Student: The target is UPF0225 protein E2I14_16750: MAKSNQALDCPCGTGKKFEQCCGVYLSGQELAPNALALMRSRYTAYVMEDQAYLQKTWHASTRPAVQLDQQESCKWLGLTIVAQQQDAQHGTVEFIAKYKVNGRAQRLHEKSNFVLEDGAWLYVDGVFPDQ

The starting minibinder is: QNKKIKEYKKTIQKYAKGELSIKDVIKVFILFKSKDELKLFKKVAKEEMKKAPPEELAKYEFLEKVLNDAEKMGPFGYFYLLQN

Folding the sequences together gives this model.
């Protein structure tokens, strides 16, 4: 199964295979080169429940401090990029992630903020987009 | 607004009594459509803590830590809390 997983489409929706897309970032082989790539890699990390990658790519000022002793998961159905903006040190990505709970599809909509620090893009925080 | 306050109060009271887990409370956050709902939830939790018997204070203190984390993240981060 491990080698067949290398042929799978990346969960982030670029159309590339995982090992040639977010897998390069999750493995630590490369750093995400921009905010959009980081956001896609973090979505893939949520799909694959890679907590270490999420923690590593979270800005220290906003990284959650609480540890819970129970885990729950959901099934992620896909990612849609709505908008993005970036300059040399800051970026935003607005996206919709679809997931399934109790057999029903649901939508998560966020506009996320990212910064470049010491050569690494980091997730800072996010907001609900205007409703 | 008053309906939300009543619902949040009930959820918080059940959590403090041990009838709901912290994960049950975090599942309420996933239903929020704005940060104002999270802020209101936190406000109600602070008010309920003032009325709480001493044996429930530790649960309120832990909930406050979880709410402080949730305030620093976007809604996608609530799923991190559930997965952890």
């Amino acid at each position: 199964m491990a080698k067949s997983n290398q042929a799978l489409d990346c969960p982030c929706g670029t159309g590339k295979k995982f090992e040639q897309c977010c897998g390069v970032y999750l493995s630590g082989q490369e750093l995400a080169p921009n905010a959009l790539a980081l956001m896609r890699s973090r979505y893939t990390a949520y799909v694959m429940e890679d907590q270490a990658y999420l923690q590593k790519t979270w800005h220290a000022s906003t990284r959650p401090a609480v540890q819970l002793d129970q885990q729950e998961s959901c099934k992620w159905l896909g990612l849609t990029i709505v908008a993005q903006q970036q300059d040399a040190q800051h970026g935003t990505v607005e996206f919709i992630a679809k997931y399934k709970v109790n057999g029903r599809a649901q939508r998560l909509h966020e506009k996320s903020n990212f910064v470049l620090e010491d050569g690494a893009w980091l997730y800072v925080d996010g907001v609900f987009p205007d409703q | 607004q008053n309906k939300k306050i009543k619902e949040y109060k009930k959820t918080i009271q059940k959590y403090a009594k041990g009838e709901l887990s912290i994960k049950d409370v975090i599942k309420v956050f996933i239903l929020f459509k704005s940060k104002d709902e999270l802020k209101l939830f936190k406000k109600v939790a602070k008010e309920e803590m003032k009325k709480a018997p001493p044996e429930e204070l530790a649960k309120y203190e832990f909930l406050e830590k979880v709410l402080n984390d949730a305030e620093k993240m976007g809604p996608f981060g609530y799923f991190y809390l559930l997965q952890n």

Tutor: Every structure and binding outcome here comes from a prediction model rather than a measurement.

Student: Is Pro75→Ser/Asn84→Gln something I'd regret ordering?

Tutor: Probably; predicted binding gets much worse. Binder Pro75, in helix 5, rests against target Leu108, Glu110 and Phe128. Serine hydrogen-bonds to Glu110 but loses Leu108, while the binder's terminal Gln84 bonds to the backbone of target Val66. Losing proline's rigid, nonpolar ring may be the cost, though neither swap is isolated.

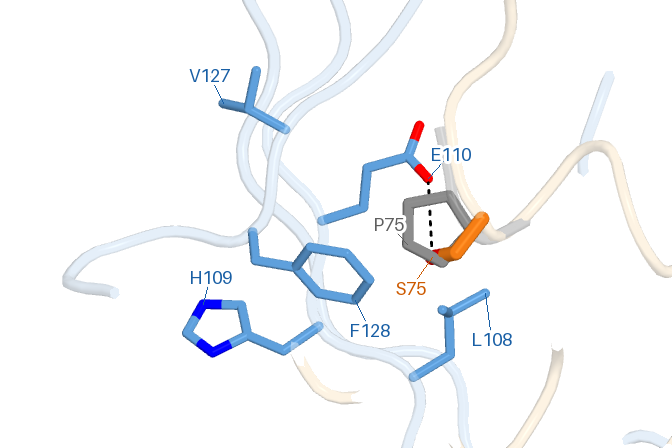
Pro75→Ser near target Leu108, Glu110 and Phe128, with the old side chain gray, the new orange and target residues blue. The close-ups each come from a single predicted structure, whose polar contacts are dashed; only those that persist from model to model count as bonds in the text.

Student: If Phe76→Met were adopted, would it be worth keeping?

Tutor: Yes, predicted binding improves, and this becomes the parent, the design we build on. Methionine, in helix 5, occupies the same hydrophobic pocket of target Tyr43, Tyr46, Trp76, Phe95 and Leu108. Its unchanged partners don't explain the gain.

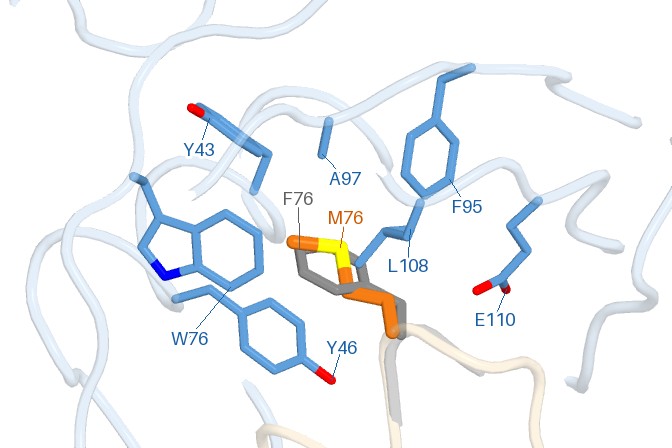
Phe76→Met among target Tyr43, Tyr46, Trp76 and Phe95.

Student: What's the binding outcome of Phe79→Tyr?

Tutor: A large predicted reduction. Binder Phe79 nestles among target Tyr46, Cys74, Trp76, Tyr99 and Leu108. Tyrosine hydrogen-bonds to Tyr99 but loses Tyr46 and Cys74, suggesting that a polar group fits this greasy site poorly.

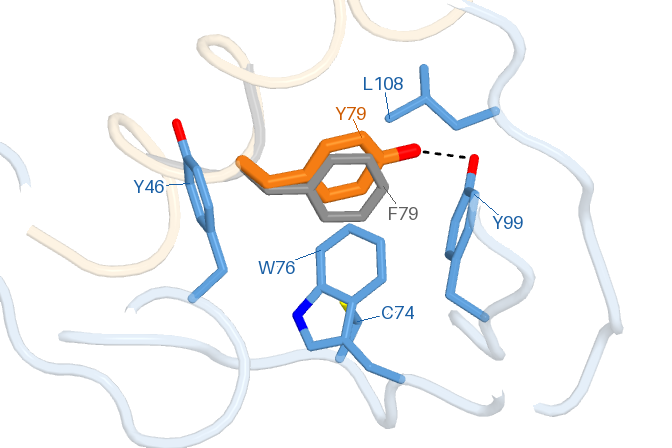
Phe79→Tyr beside target Tyr46, Cys74 and Tyr99.

Student: What's the likely effect of Val66→Ala/Asp69→Leu/Asn84→Ile?

Tutor: Likely a large loss in binding. In binder helix 4, alanine loses contact with target Val66, and leucine cannot make Asp69's hydrogen bonds to the backbone of target Ala65 and Val66. Ile84 trades a backbone bond for contact with target Gln51. Any of these could contribute.

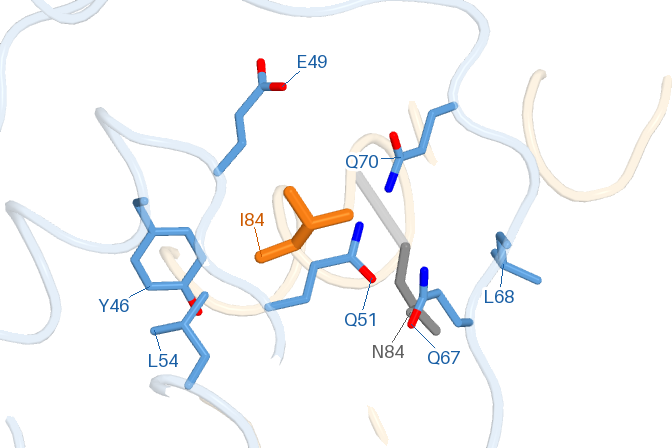
Asn84→Ile near target Gln51 and Leu68.

Student: What is the expected affinity change for Asn84→His?

Tutor: None to speak of, so the parent stays. Histidine leans on target Gln67 instead of bonding to the backbone of target Val66, apparently an even trade.

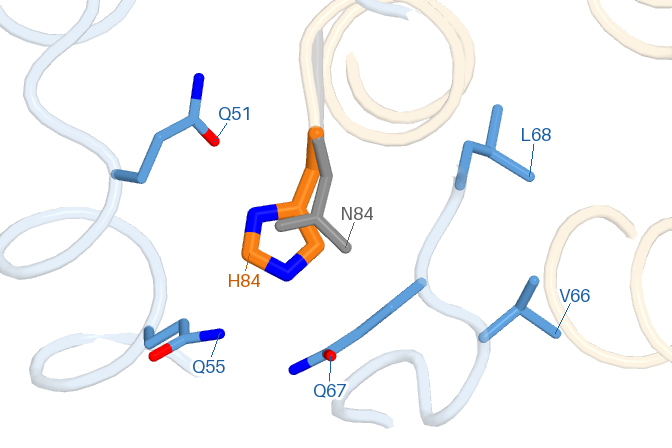
Asn84→His beside target Val66 and Gln67.

Student: Would I regret ordering Phe32→Tyr/Asp69→Asn/Met76→Phe?

Tutor: Probably; modelled binding falls sharply. Binder loop residue Tyr32 gains a hydrogen bond to target Tyr99, and Phe76 keeps methionine's partners. Asn69 retains the backbone bond to target Ala65 but loses the one to Val66. Aspartate may be better at accepting bonds from backbone NH groups, but the blame can't be assigned.

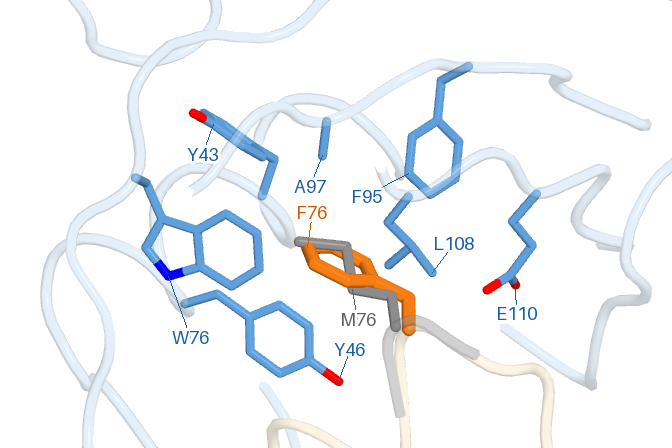
Met76→Phe among target Tyr46, Trp76 and Phe95.

Student: Would Thr11→Ile/Leu31→Glu/Met73→Ala be worth keeping?

Tutor: Yes, computed binding improves, making this the parent. On binder helix 2, where leucine had no lasting partner, Glu31 forms a salt bridge with target Arg104 and a hydrogen bond with Gln106. Ala73, ending helix 4, keeps target Trp58, loses Pro64 and bonds through its backbone to Tyr123. Binder position 11 stays off the interface. No swap earns sole credit.

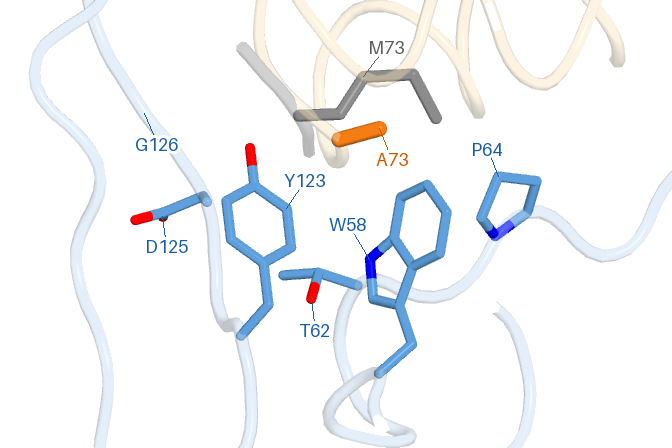
Met73→Ala near target Trp58, Pro64 and Tyr123.

Student: What's the binding outcome of Lys35→Met/Val66→Tyr/Gly77→Trp?

Tutor: A large predicted reduction, with no reliable placement of the binder. In the parent, Lys35 touches target Phe128, Val66 meets the target's own Val66, and Gly77 in helix 5 skims target Tyr46 and Trp58. Tryptophan may not fit there, but without trustworthy new contacts that is a guess.

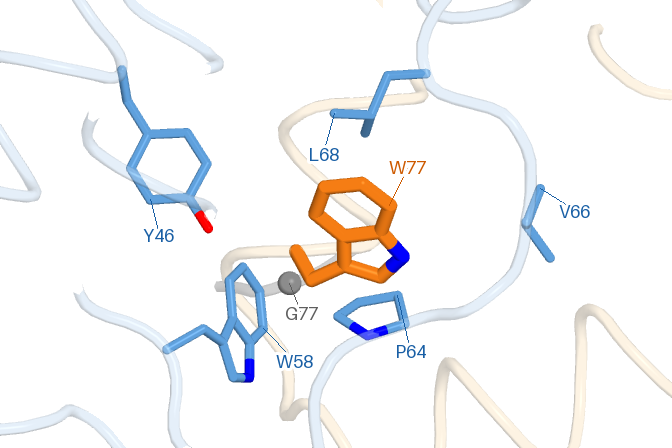
Gly77→Trp near target Tyr46 and Trp58.

Student: What's the likely effect of Lys39→Leu/Asn84→Gln?

Tutor: Likely a gain in binding, and both swaps join the parent. Binder position 39, in helix 3, makes no lasting contact either way. Where asparagine only grazes the target in this background, the longer Gln84 meets target Gln51 and Leu68 and bonds to the backbone of Val66 and Leu68. That is a plausible cause, although Gln84 also features in round one's loss.

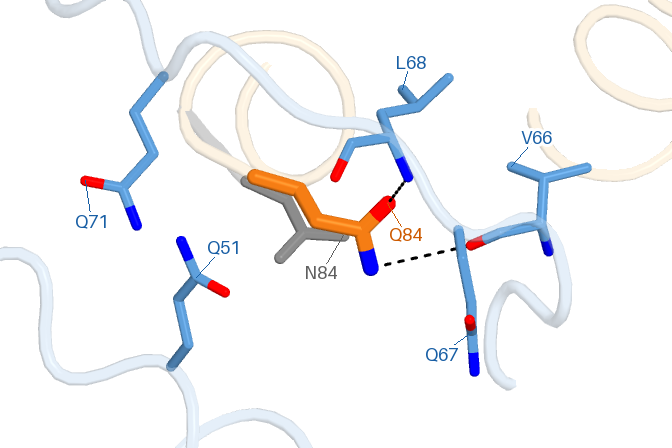
Asn84→Gln near target Gln51, Val66 and Leu68.

Student: What affinity change is expected for Leu81→Asn/Gln83→Arg?

Tutor: A decrease. Both sit in binder helix 5. Asn81 keeps target Leu68 and adds backbone bonds. Arg83 gives up glutamine's hydrogen bonds to target Tyr46 and Trp76 while reaching Glu49 and Ser73, and binder Ala73 loses its contacts. New polar bonds may not repay the loss of an existing fit.

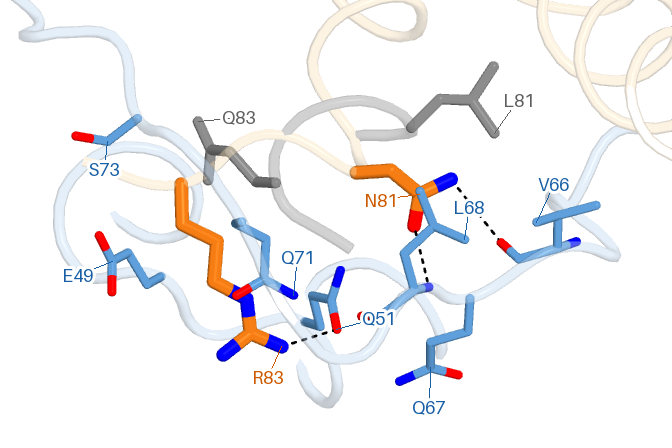
Gln83→Arg/Leu81→Asn near target Glu49, Gln51, Leu68 and Ser73.

Student: Is Glu31→Asp/Phe32→Arg/Gln84→Ser an order I'd regret?

Tutor: Probably; predicted binding gets worse. Binder Asp31 keeps the bonds to target Arg104 and Gln106, and Arg32 finds no stable partner. Ser84 loses glutamine's bonds to the target backbone, perhaps because it is too short, though the swaps aren't separated.

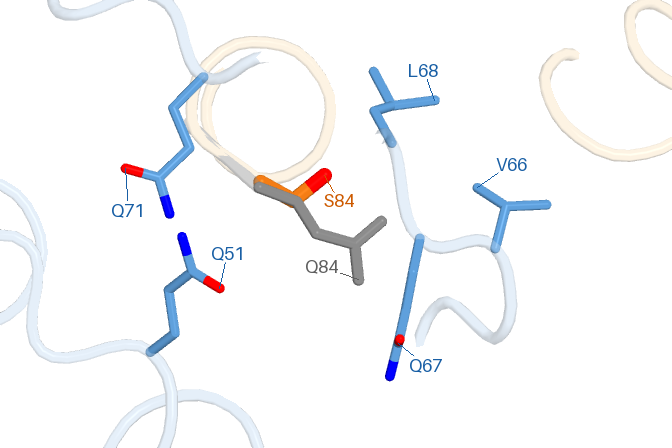
Gln84→Ser near target Gln51, Val66 and Leu68.

Student: If Phe32→Met/Phe62→Leu were adopted, would it be worth keeping?

Tutor: Not especially; predicted binding barely changes. Binder Met32 brushes target Phe128, and Leu62 in helix 4 covers target Leu68, as the phenylalanines do. Neither site seems to need a ring.

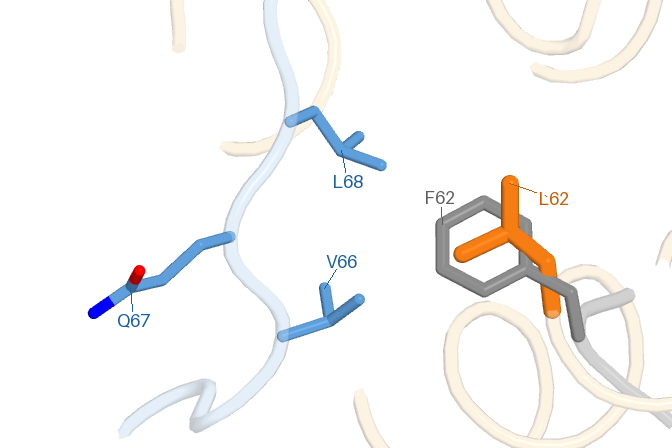
Phe62→Leu beside target Leu68.

Student: What's the binding outcome of Glu31→Tyr?

Tutor: No meaningful predicted shift. Tyrosine gives up the salt bridge to target Arg104 but stays against Gln106 and bonds to the backbone of Val101. The charge therefore looks replaceable.

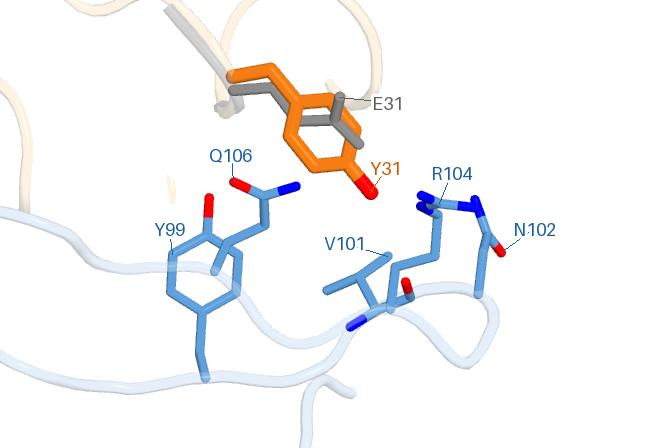
Glu31→Tyr near target Val101, Arg104 and Gln106.

Student: What's the likely effect of Ile22→Met/Pro75→Ile/Gln84→Tyr?

Tutor: Likely a loss in binding. Binder Met22, in helix 2, keeps target Leu68. Ile75 keeps target Glu110 and Phe128 but loses proline's contacts with Gly126 and Val127, and Tyr84 drops the bond to target Val66. Either loss could matter.

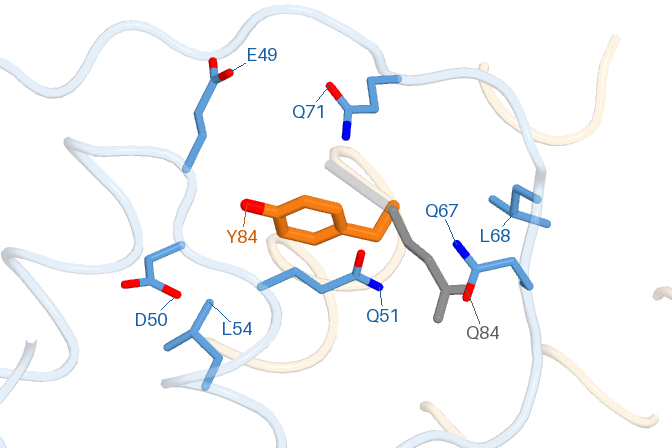
Gln84→Tyr near target Gln51, Gln67 and Leu68.

Student: What is the expected affinity change for Glu31→Ser/Pro75→Trp?

Tutor: A large decrease. Binder Ser31 loses target Arg104 and Gln106, while Trp75 reaches target Leu108 and His109 but leaves Gly126 and Val127. Proline's compact ring may suit the start of helix 5 best, though its replacements always come with other swaps.

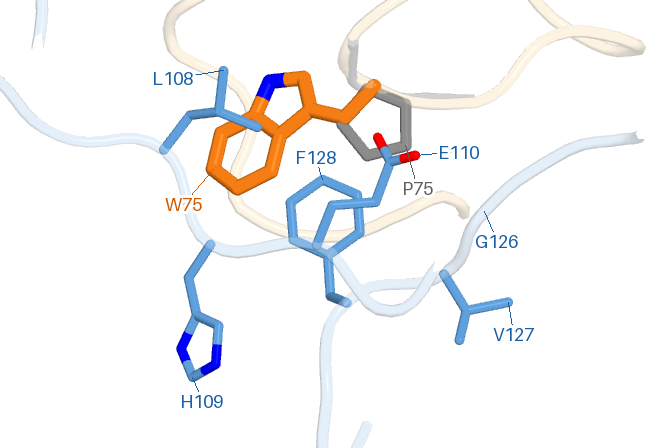
Pro75→Trp near target Leu108, His109 and Phe128.

Student: Would I regret ordering Ile30→Thr/Glu31→Leu/Phe79→Gln?

Tutor: Probably; modelled binding gets far worse. Binder Thr30 loses isoleucine's hold on target Tyr99 and Val101, and Leu31 cannot form glutamate's polar bonds. Gln79 hydrogen-bonds to target Tyr99 but abandons Tyr46, Cys74 and Leu108. That echoes Tyr79, consistent with a site that favors nonpolar side chains.

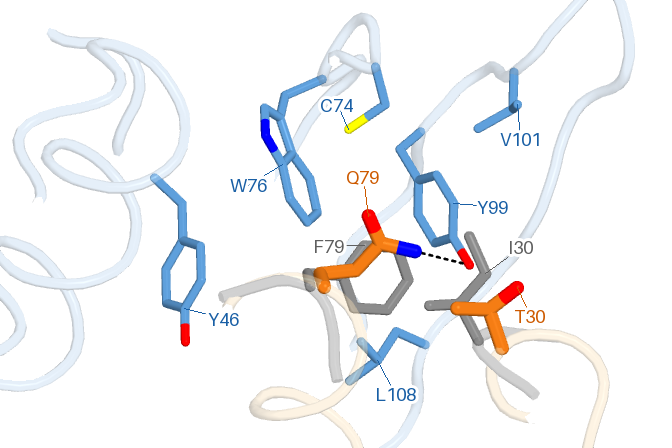
Phe79→Gln/Ile30→Thr near target Trp76, Tyr99 and Val101.

Student: Would Gly77→Trp/Tyr80→Met/Leu81→Met be worth keeping?

Tutor: No, predicted binding declines steeply, and the binder's position becomes uncertain. The parent's Tyr80 spans target Tyr46, Gln51, Leu54, Trp58 and Pro64 and hydrogen-bonds to Gln55, while Leu81 touches target Leu68. Losing that broad ring could hurt, and Trp77 appears in both designs that lack a reliable placement.

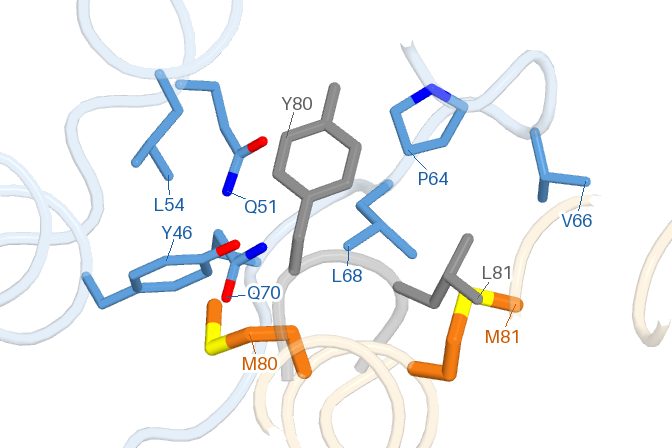
Tyr80→Met/Leu81→Met near target Tyr46, Leu54 and Leu68.

Student: What's the binding outcome of Met76→Phe alone?

Tutor: No meaningful predicted shift. Phenylalanine keeps methionine's pocket partners and adds target Tyr43. Methionine's earlier advantage apparently depends on the background, and this reversal is unlikely to explain round six's drop by itself.

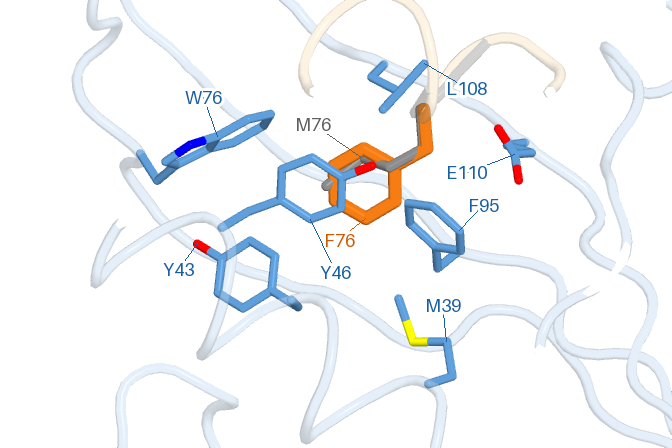
Met76→Phe among target Tyr43, Tyr46, Trp76 and Phe95.

Student: What's the likely effect of Ile30→Tyr/Gln84→Tyr?

Tutor: Likely a large loss in binding. Binder Tyr30 keeps isoleucine's contacts with target Tyr99 and Val101. Tyr84 again loses the bond to target Val66, and binder Leu81 parts from target Leu68. The ring may disturb this region, but the contacts don't explain so large a fall.

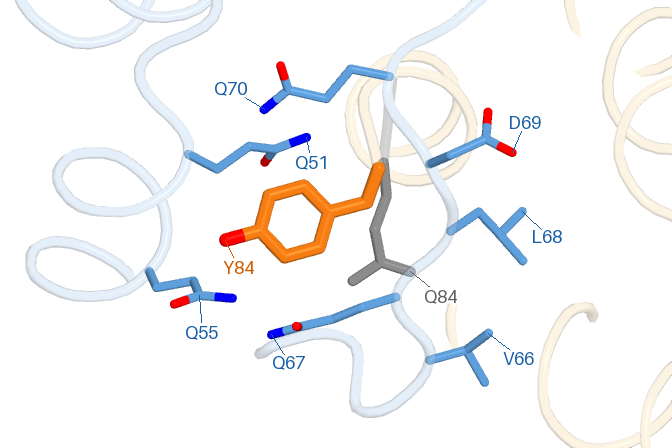
Gln84→Tyr near target Gln51, Gln67 and Leu68.

Student: Which design comes out best overall?

Tutor: The parent from round nine, carrying Thr11→Ile/Leu31→Glu/Lys39→Leu/Met73→Ala/Phe76→Met/Asn84→Gln. It is predicted to bind far better than the start, with a confidently modelled interface. Its sequence is: QNKKIKEYKKIIQKYAKGELSIKDVIKVFIEFKSKDELLLFKKVAKEEMKKAPPEELAKYEFLEKVLNDAEKAGPMGYFYLLQQ

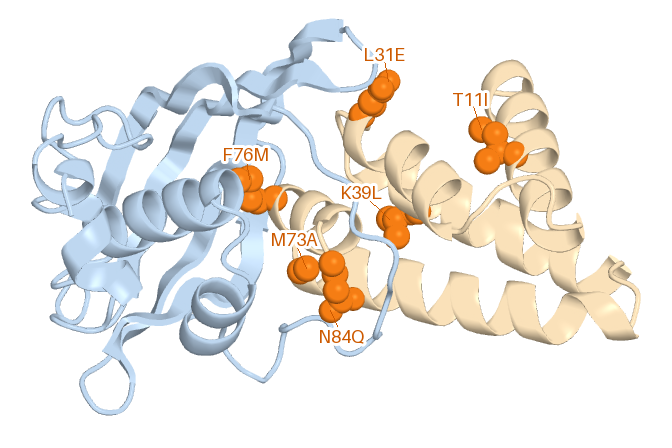
The final complex, with the target pale blue, the binder pale orange and side chains that differ from the start as orange spheres.

Student: So what does this target want from a binder?

Tutor: The predictions favor a hydrophobic core on binder helix 5: methionine or phenylalanine at 76 and phenylalanine at 79, against target Tyr46, Trp76 and Leu108, flanked by Pro75 and the broad ring of Tyr80.

Around that core, they favor polar side chains that reach the target's backbone, with binder Asp69 at target Ala65 and Val66, Gln83 at Tyr46, and Gln84 at Val66 and Leu68. On binder helix 2, glutamate or tyrosine at 31 can engage target Gln106, and nonpolar residues at binder 22, 62 and 81 cover target Leu68.

The clearest thing to avoid is a polar group at binder 79, even one that gains a hydrogen bond. The predictions also discourage bulk at 77, replacing Pro75 or Asp69, and serine or tyrosine at 84, though those lessons rest on combined swaps.